Engineer: The target is a DUF4911 domain-containing protein from Desulfuromonadales.

Target sequence: MENTFEYRYFSLPPQDIAYLRFILESYDGLCFMRTLDNRSGVIEVAWPVSQRADAQQLLAALQEEITLYEIAPPEEIPPL

Starting binder: NNYEEMSDREKFVFLKNLLKEKVKEKYGKEIPKKEARKESREILRELAREIYEEHGIPYNEEYAIFAIISVLQ

Computed backbone of the complex, before any changes:
């Protein structure tokens, strides 16, 4: 299978978005994040399939530290 | 090292770092993240293609996008 990416969507308190981005960026090359709605705290996190286990482990550790709920993909997602 | 032997993470970091260097070389500073987002993406896509060509590696759209978004963040 060629490289493909998984995209997941989360809800979290808006004041924690900057912290989450800071932590995710410290794991260089593991995943990327973009904010879909700053006011309501909706974000997209994505990773190559080959990195799924590592990315999910990091997100699970973060879920113990901050309120971070996985949600269904929003109906309107801006193109990358 | 040989790009083909790199893990996916190594490939991303390699591409991201080269993309940052090309931006600095051509513009002397970071591309504005908010104001020129559409134009910045097009510029970065072209720079990414240049990197693939210069290093003789097969173009991969999703990796290029991954690197571009990381630069814009």
């Amino acid at each position: 299978m060629e490289n493909t990416f998984e995209y997941r969507y989360f809800s979290l308190p808006p004041q924690d978005i900057a912290y989450l981005r800071f932590i995710l960026e410290s794991y260089d090359g593991l995943c990327f994040m973009r904010t879909l709605d700053n006011r309501s705290g909706v974000i997209e996190v994505a990773w190559p399939v080959s990195q799924r286990a590592d990315a999910q482990q990091l997100l699970a550790a973060l879920q113990e530290e901050i309120t971070l709920y996985e949600i269904a993909p929003p109906e309107e997602i801006p193109p990358l | 090292n040989n790009y083909e032997e790199m893990s996916d993470r190594e490939k991303f970091v390699f591409l991201k770092n080269l993309l940052k260097e090309k931006v600095k070389e051509k513009y002397g500073k970071e591309i504005p993240k908010k104001e020129a987002r559409k134009e910045s993406r097009e510029i970065l896509r072209e720079l990414a293609r240049e990197i693939y060509e210069e290093h003789g590696i097969p173009y991969n759209e999703e990796y290029a996008i991954f690197a571009i978004i990381s630069v814009l963040q």

Analyst: All structures and binding effects discussed here are computed predictions, not experimental measurements.

Engineer: What does F66I, in the binder's third helix, do?

Analyst: It underperforms in silico and is dropped. Phe66 rests against the target's Phe5 and Phe32, whereas the mutant cannot be placed reliably on the target. A flat ring may fit this aromatic patch better than a branched side chain.

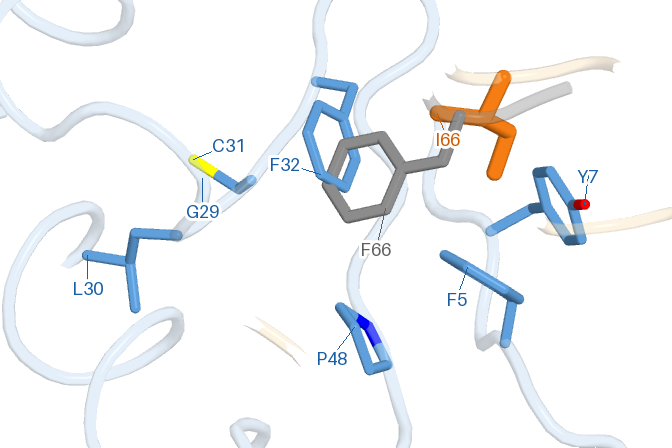
F66I near target Phe5, Gly29 and Phe32, with the old side chain gray, the new one orange and target residues blue. These views use one predicted model apiece and draw its polar contacts as dashes; the text follows the consensus of the predictions, so the two can differ.

Engineer: And F12M, in the first helix?

Analyst: The modelled interface improves, and this becomes the parent sequence. Phe12 meets only Gly29 of the target, while Met12 also reaches Phe5 and Pro48, perhaps because its flexible chain follows the surface better. Binder Phe66 trades its contact with target Phe5 for one with Gly29.

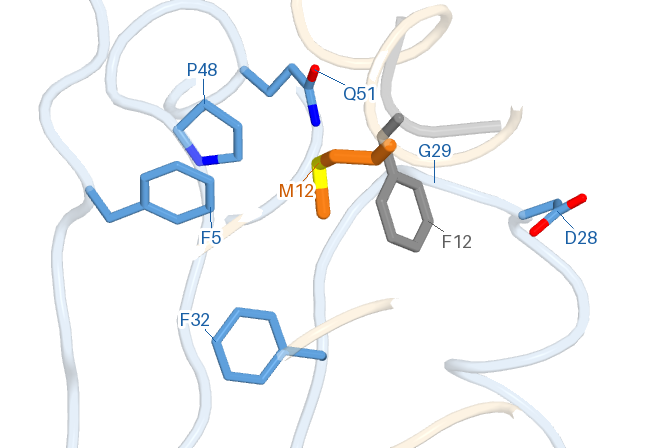
F12M with target Phe5, Gly29 and Pro48.

Engineer: What about V13H, next door?

Analyst: Predicted affinity falls, so valine stays. Both side chains lie against target Asp28, and histidine adds hydrogen bonds to its side chain and backbone. However, binder Arg9 loses contact with target Leu30, and the new bonds may not repay the cost of displacing water from polar groups.

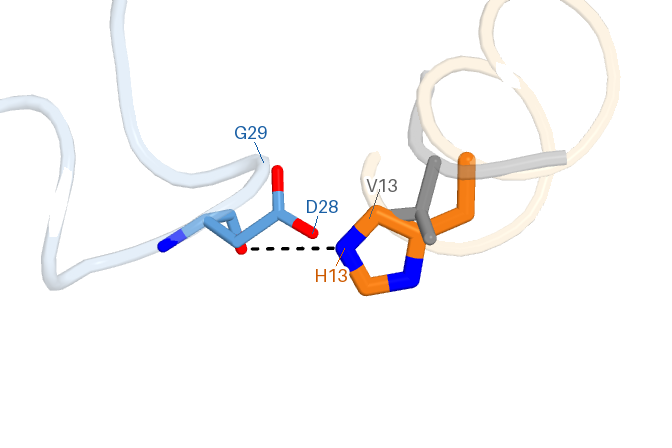
V13H beside target Asp28 and Gly29.

Engineer: How does I65A fare, in the third helix?

Analyst: It is predicted to be advantageous and is kept. Alanine retains isoleucine's contacts with target Phe32 and Leu80, and binder Glu61 now reaches Leu80 too. The smaller side chain may let the helix settle closer.

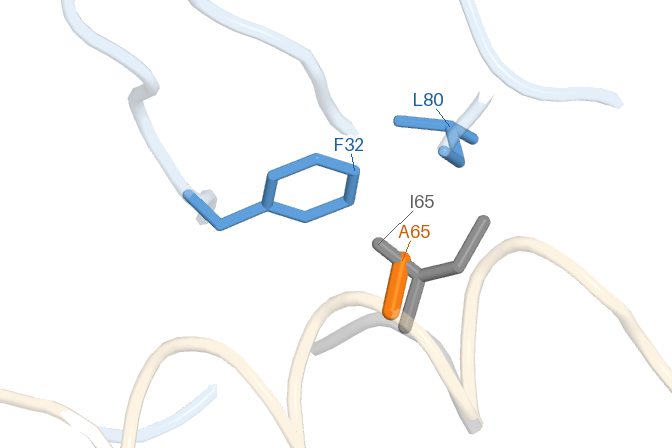
I65A with target Phe32 and Leu80.

Engineer: And I69A, a turn further along?

Analyst: The modelled interface deteriorates, so Ile69 remains. It contacts target Phe32 and Arg34, while alanine only grazes Met33. The lost nonpolar packing seems to outweigh a new hydrogen bond between binder Gln73 and target Arg21.

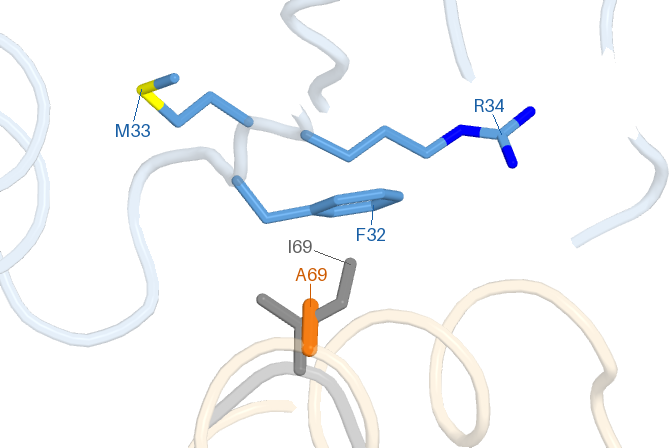
I69A near target Phe32, Met33 and Arg34.

Engineer: What happens with Q73A, at the binder's C-terminus?

Analyst: It is predicted to be tolerated, with essentially no change, and the parent sequence stands. Glutamine touches target Arg21 and hydrogen-bonds to Glu25, whereas alanine hardly reaches Glu25. Binder Met12 picks up target Cys31. The terminal polar contacts appear dispensable.

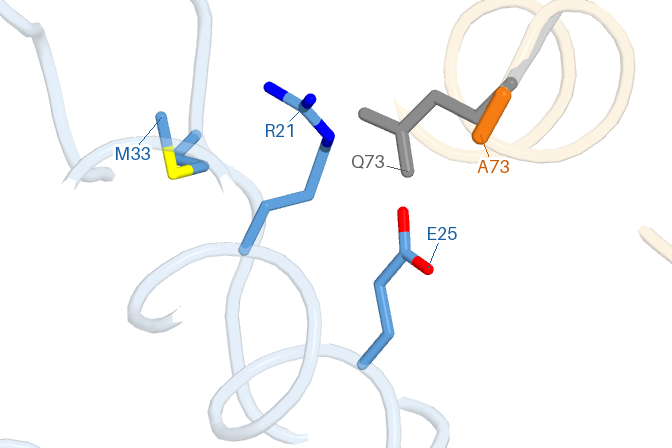
Q73A with target Arg21, Glu25 and Met33.

Engineer: How about K11R in the first helix, together with E35L in a loop?

Analyst: This mutant outperforms the parent sequence in silico, and both substitutions carry forward. Neither position has a lasting target contact before or after, so the contacts do not explain the gain, and neither substitution can be credited alone.

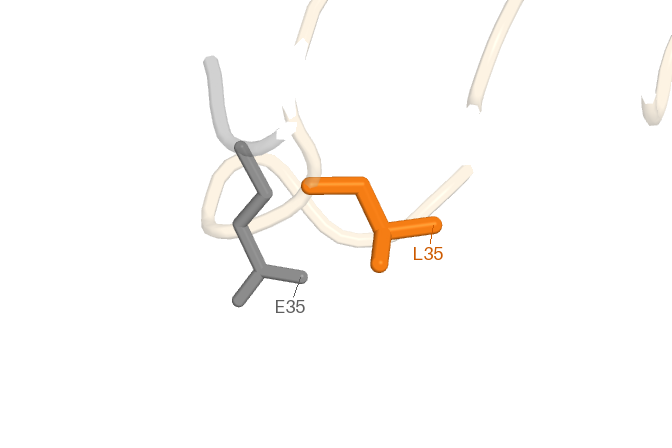
E35L, with no target residue close enough to be drawn.

Engineer: What of P58K and N60S, in the loop before the third helix?

Analyst: Together they are predicted to be damaging and are discarded. Position 58 stays clear of the target either way, and serine loses asparagine's faint touch on target Asn3 and Phe5. Binder Tyr63 gains target Asn3, but binder Glu61 and Glu62 lose target Leu80 and Tyr7, respectively. This loop may help position the helix.

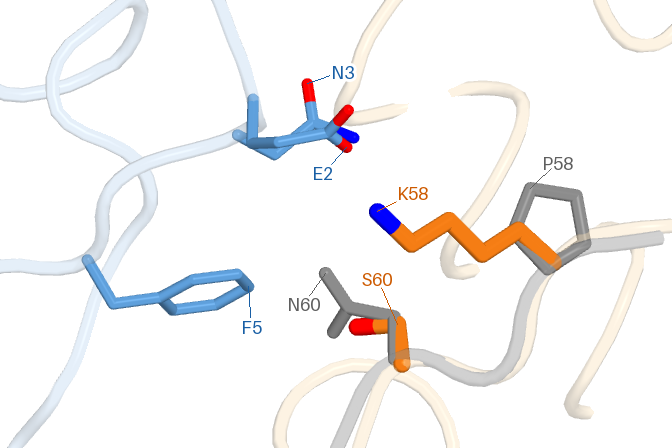
P58K and N60S with target Glu2, Asn3 and Phe5.

Engineer: Back at position 65, what does A65M do?

Analyst: Predicted affinity falls, and alanine stays. Methionine keeps target Leu80 but loses Phe32, and binder Glu61 comes away from Leu80. With both isoleucine and methionine behind alanine, space here seems limited.

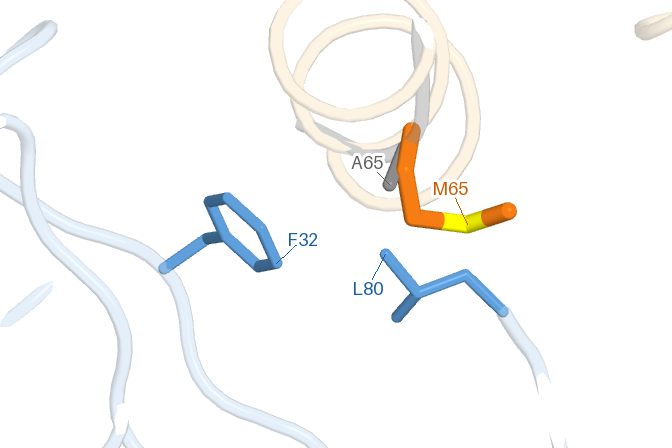
A65M beside target Phe32 and Leu80.

Engineer: And F66I combined with Q73E?

Analyst: The modelled interface deteriorates sharply, so neither is kept. Glu73 forms a salt bridge with target Arg21, which glutamine only brushes in this parent sequence. Ile66 keeps target Phe32 but exchanges Gly29 for Phe5, and binder Met12 loses target Gly29 and Pro48. The salt bridge apparently cannot offset disturbed central packing. F66I also underperforms alone, though its share here is unknown.

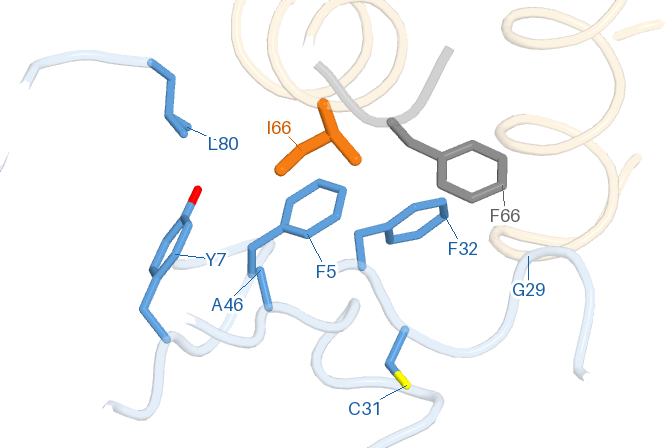
F66I among target Phe5, Gly29, Phe32 and Leu80.

Engineer: What does R11F do?

Analyst: It underperforms in silico, leaving Arg11 in place. Phenylalanine reaches target Met1, where arginine has no stable partner, but binder Glu61 loses target Leu80. Touching a probably mobile chain end may be worth little.

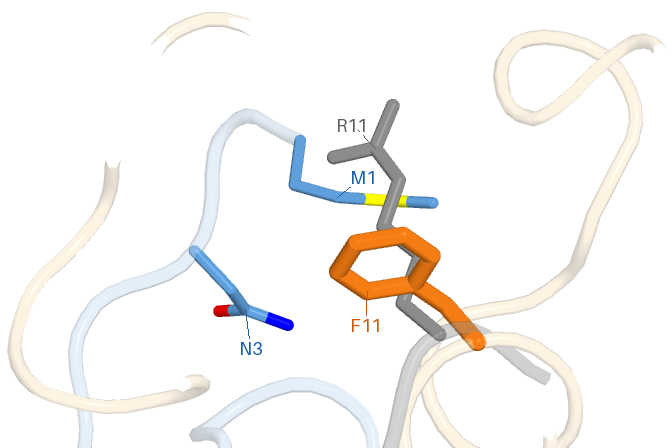
R11F near target Met1 and Asn3.

Engineer: How about K16N in the first helix with E61I in the third?

Analyst: The pair is predicted to be damaging and is set aside. Lys16 makes a salt bridge with target Asp28, which the shorter, neutral asparagine scarcely reaches. Ile61 contacts target Leu80, as glutamate does. The lost charge pair is a plausible cause, though it is not tested separately.

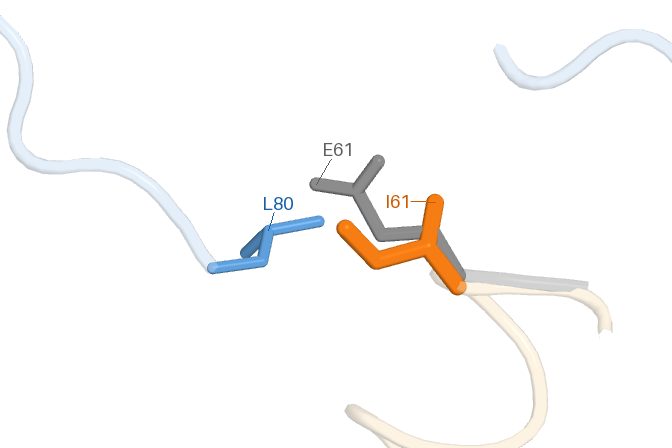
E61I beside target Leu80.

Engineer: And R9L, in the first helix, with A65S?

Analyst: Predicted affinity falls steeply, and the parent sequence stands. Arg9 hydrogen-bonds to the backbone of target Asp28, lies along Gly29 and Leu30, and bonds to Gln51 through its own backbone. Ala65 sits against target Phe32 and Leu80. The mutant has no reliable bound arrangement to compare. Leucine lacks arginine's side-chain donors and serine brings a hydroxyl to a nonpolar spot, so either could contribute.

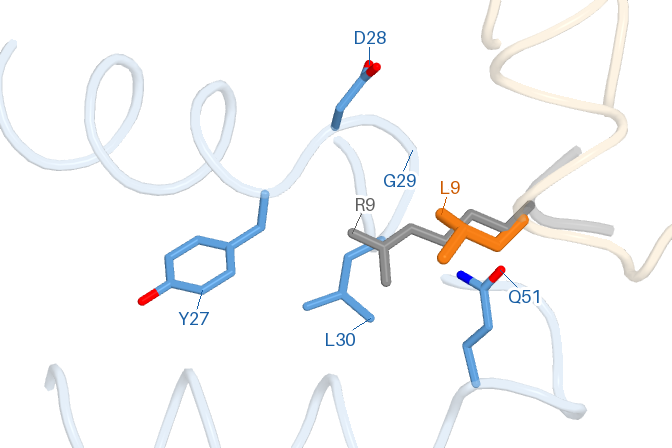
R9L with target Asp28, Gly29, Leu30 and Gln51.

Engineer: What about D8Q and M12I, both in the first helix?

Analyst: The modelled interface deteriorates, and neither carries forward. Gln8 preserves aspartate's contact with target Pro48 and hydrogen bond to Ser50, adding a bond to the backbone of Glu2. Ile12 keeps target Gly29 and Pro48 but loses Phe5, while the third helix loses target Tyr7 and Leu80 at binder Glu62 and Glu61. Methionine's reach may matter, but the two effects cannot be separated.

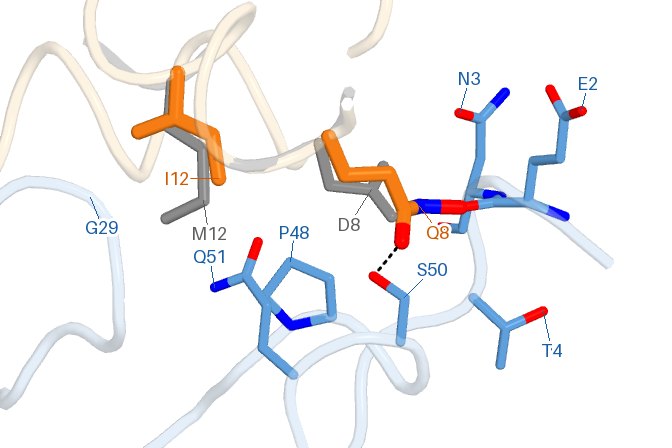
D8Q and M12I with target Glu2, Gly29, Pro48 and Ser50.

Engineer: How do Y52F in the second helix and Y63M in the third fare?

Analyst: Predicted affinity rises, making this the parent sequence. Position 52 has no persistent target contact with either ring. Tyr63 rests on target Phe5, and Met63 touches both Phe5 and Asn3. That fit may help, although an effect of Y52F within the binder is also possible.

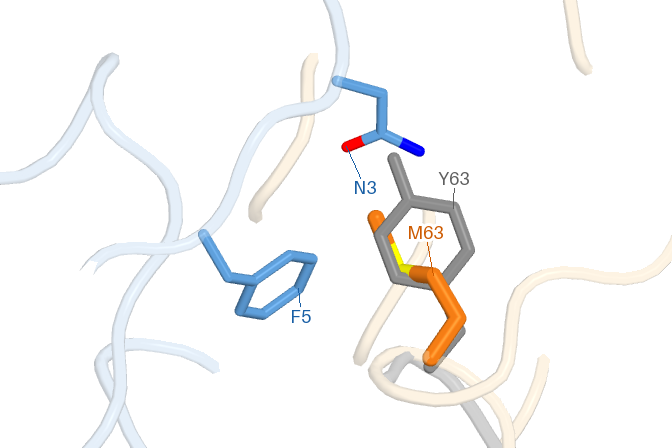
Y63M beside target Asn3 and Phe5.

Engineer: And V13E with E61S?

Analyst: This mutant underperforms badly in silico and is dropped. Glu13 puts a negative charge beside target Asp28, where valine simply packs, and Ser61 gives up target Leu80. Binder Met12 also loses target Phe5 and Pro48, and binder Arg41 comes near target Arg34. Repulsion and lost packing probably combine.

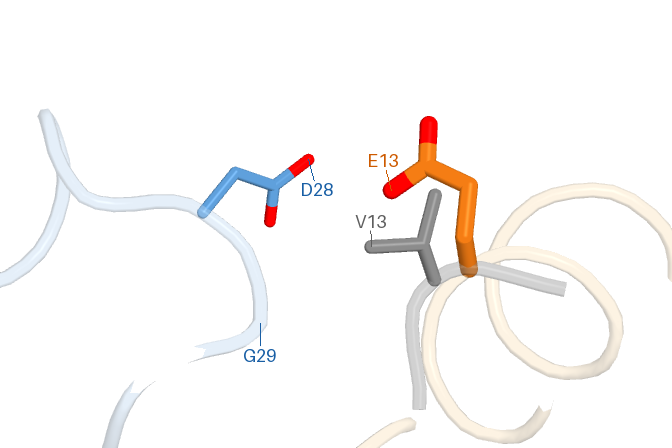
V13E near target Asp28 and Gly29.

Engineer: Which design is best overall?

Analyst: The one carrying K11R, F12M, E35L, Y52F, Y63M and I65A. It far outperforms the starting binder in silico, and its interface is modelled with confidence.

Final binder: NNYEEMSDRERMVFLKNLLKEKVKEKYGKEIPKKLARKESREILRELAREIFEEHGIPYNEEMAAFAIISVLQ

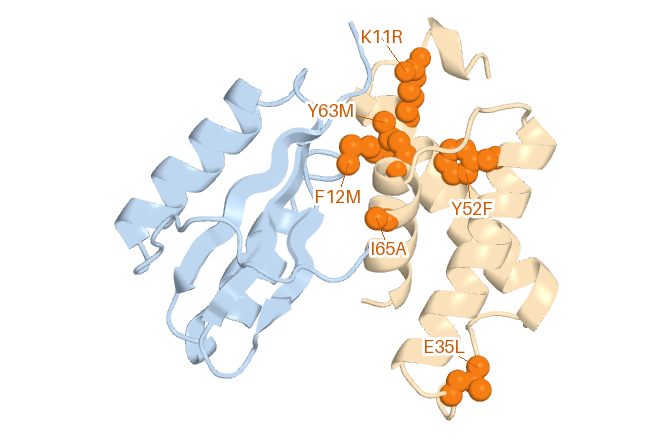
The whole final complex, with the target pale blue, the binder pale orange and side chains that differ from the start as orange spheres.

Engineer: What does this target want from a binder?

Analyst: The predictions favor nonpolar side chains sized to the surface formed by target Phe5, Gly29, Phe32, Pro48 and Leu80. On the binder, that means flexible methionine at 12, small alanine at 65, an aromatic ring at 66 and isoleucine's bulk at 69. Methionine also appears to suit 63.

Around that patch, they favor keeping binder Arg9 and Lys16 as polar partners for target Asp28, with nonpolar Val13 alongside, though the evidence for 9, 16 and 63 comes from paired substitutions. At the edges, binder Asp8 hydrogen-bonds to target Ser50, binder Glu62 to target Tyr7 and binder Arg45 to the backbone of target Leu80, against which binder Glu61 rests.

The predictions argue against bulk at 65, isoleucine at 66, alanine at 69 and histidine or, probably, negative charge at 13. They also discourage trading established packing for an extra hydrogen bond or salt bridge.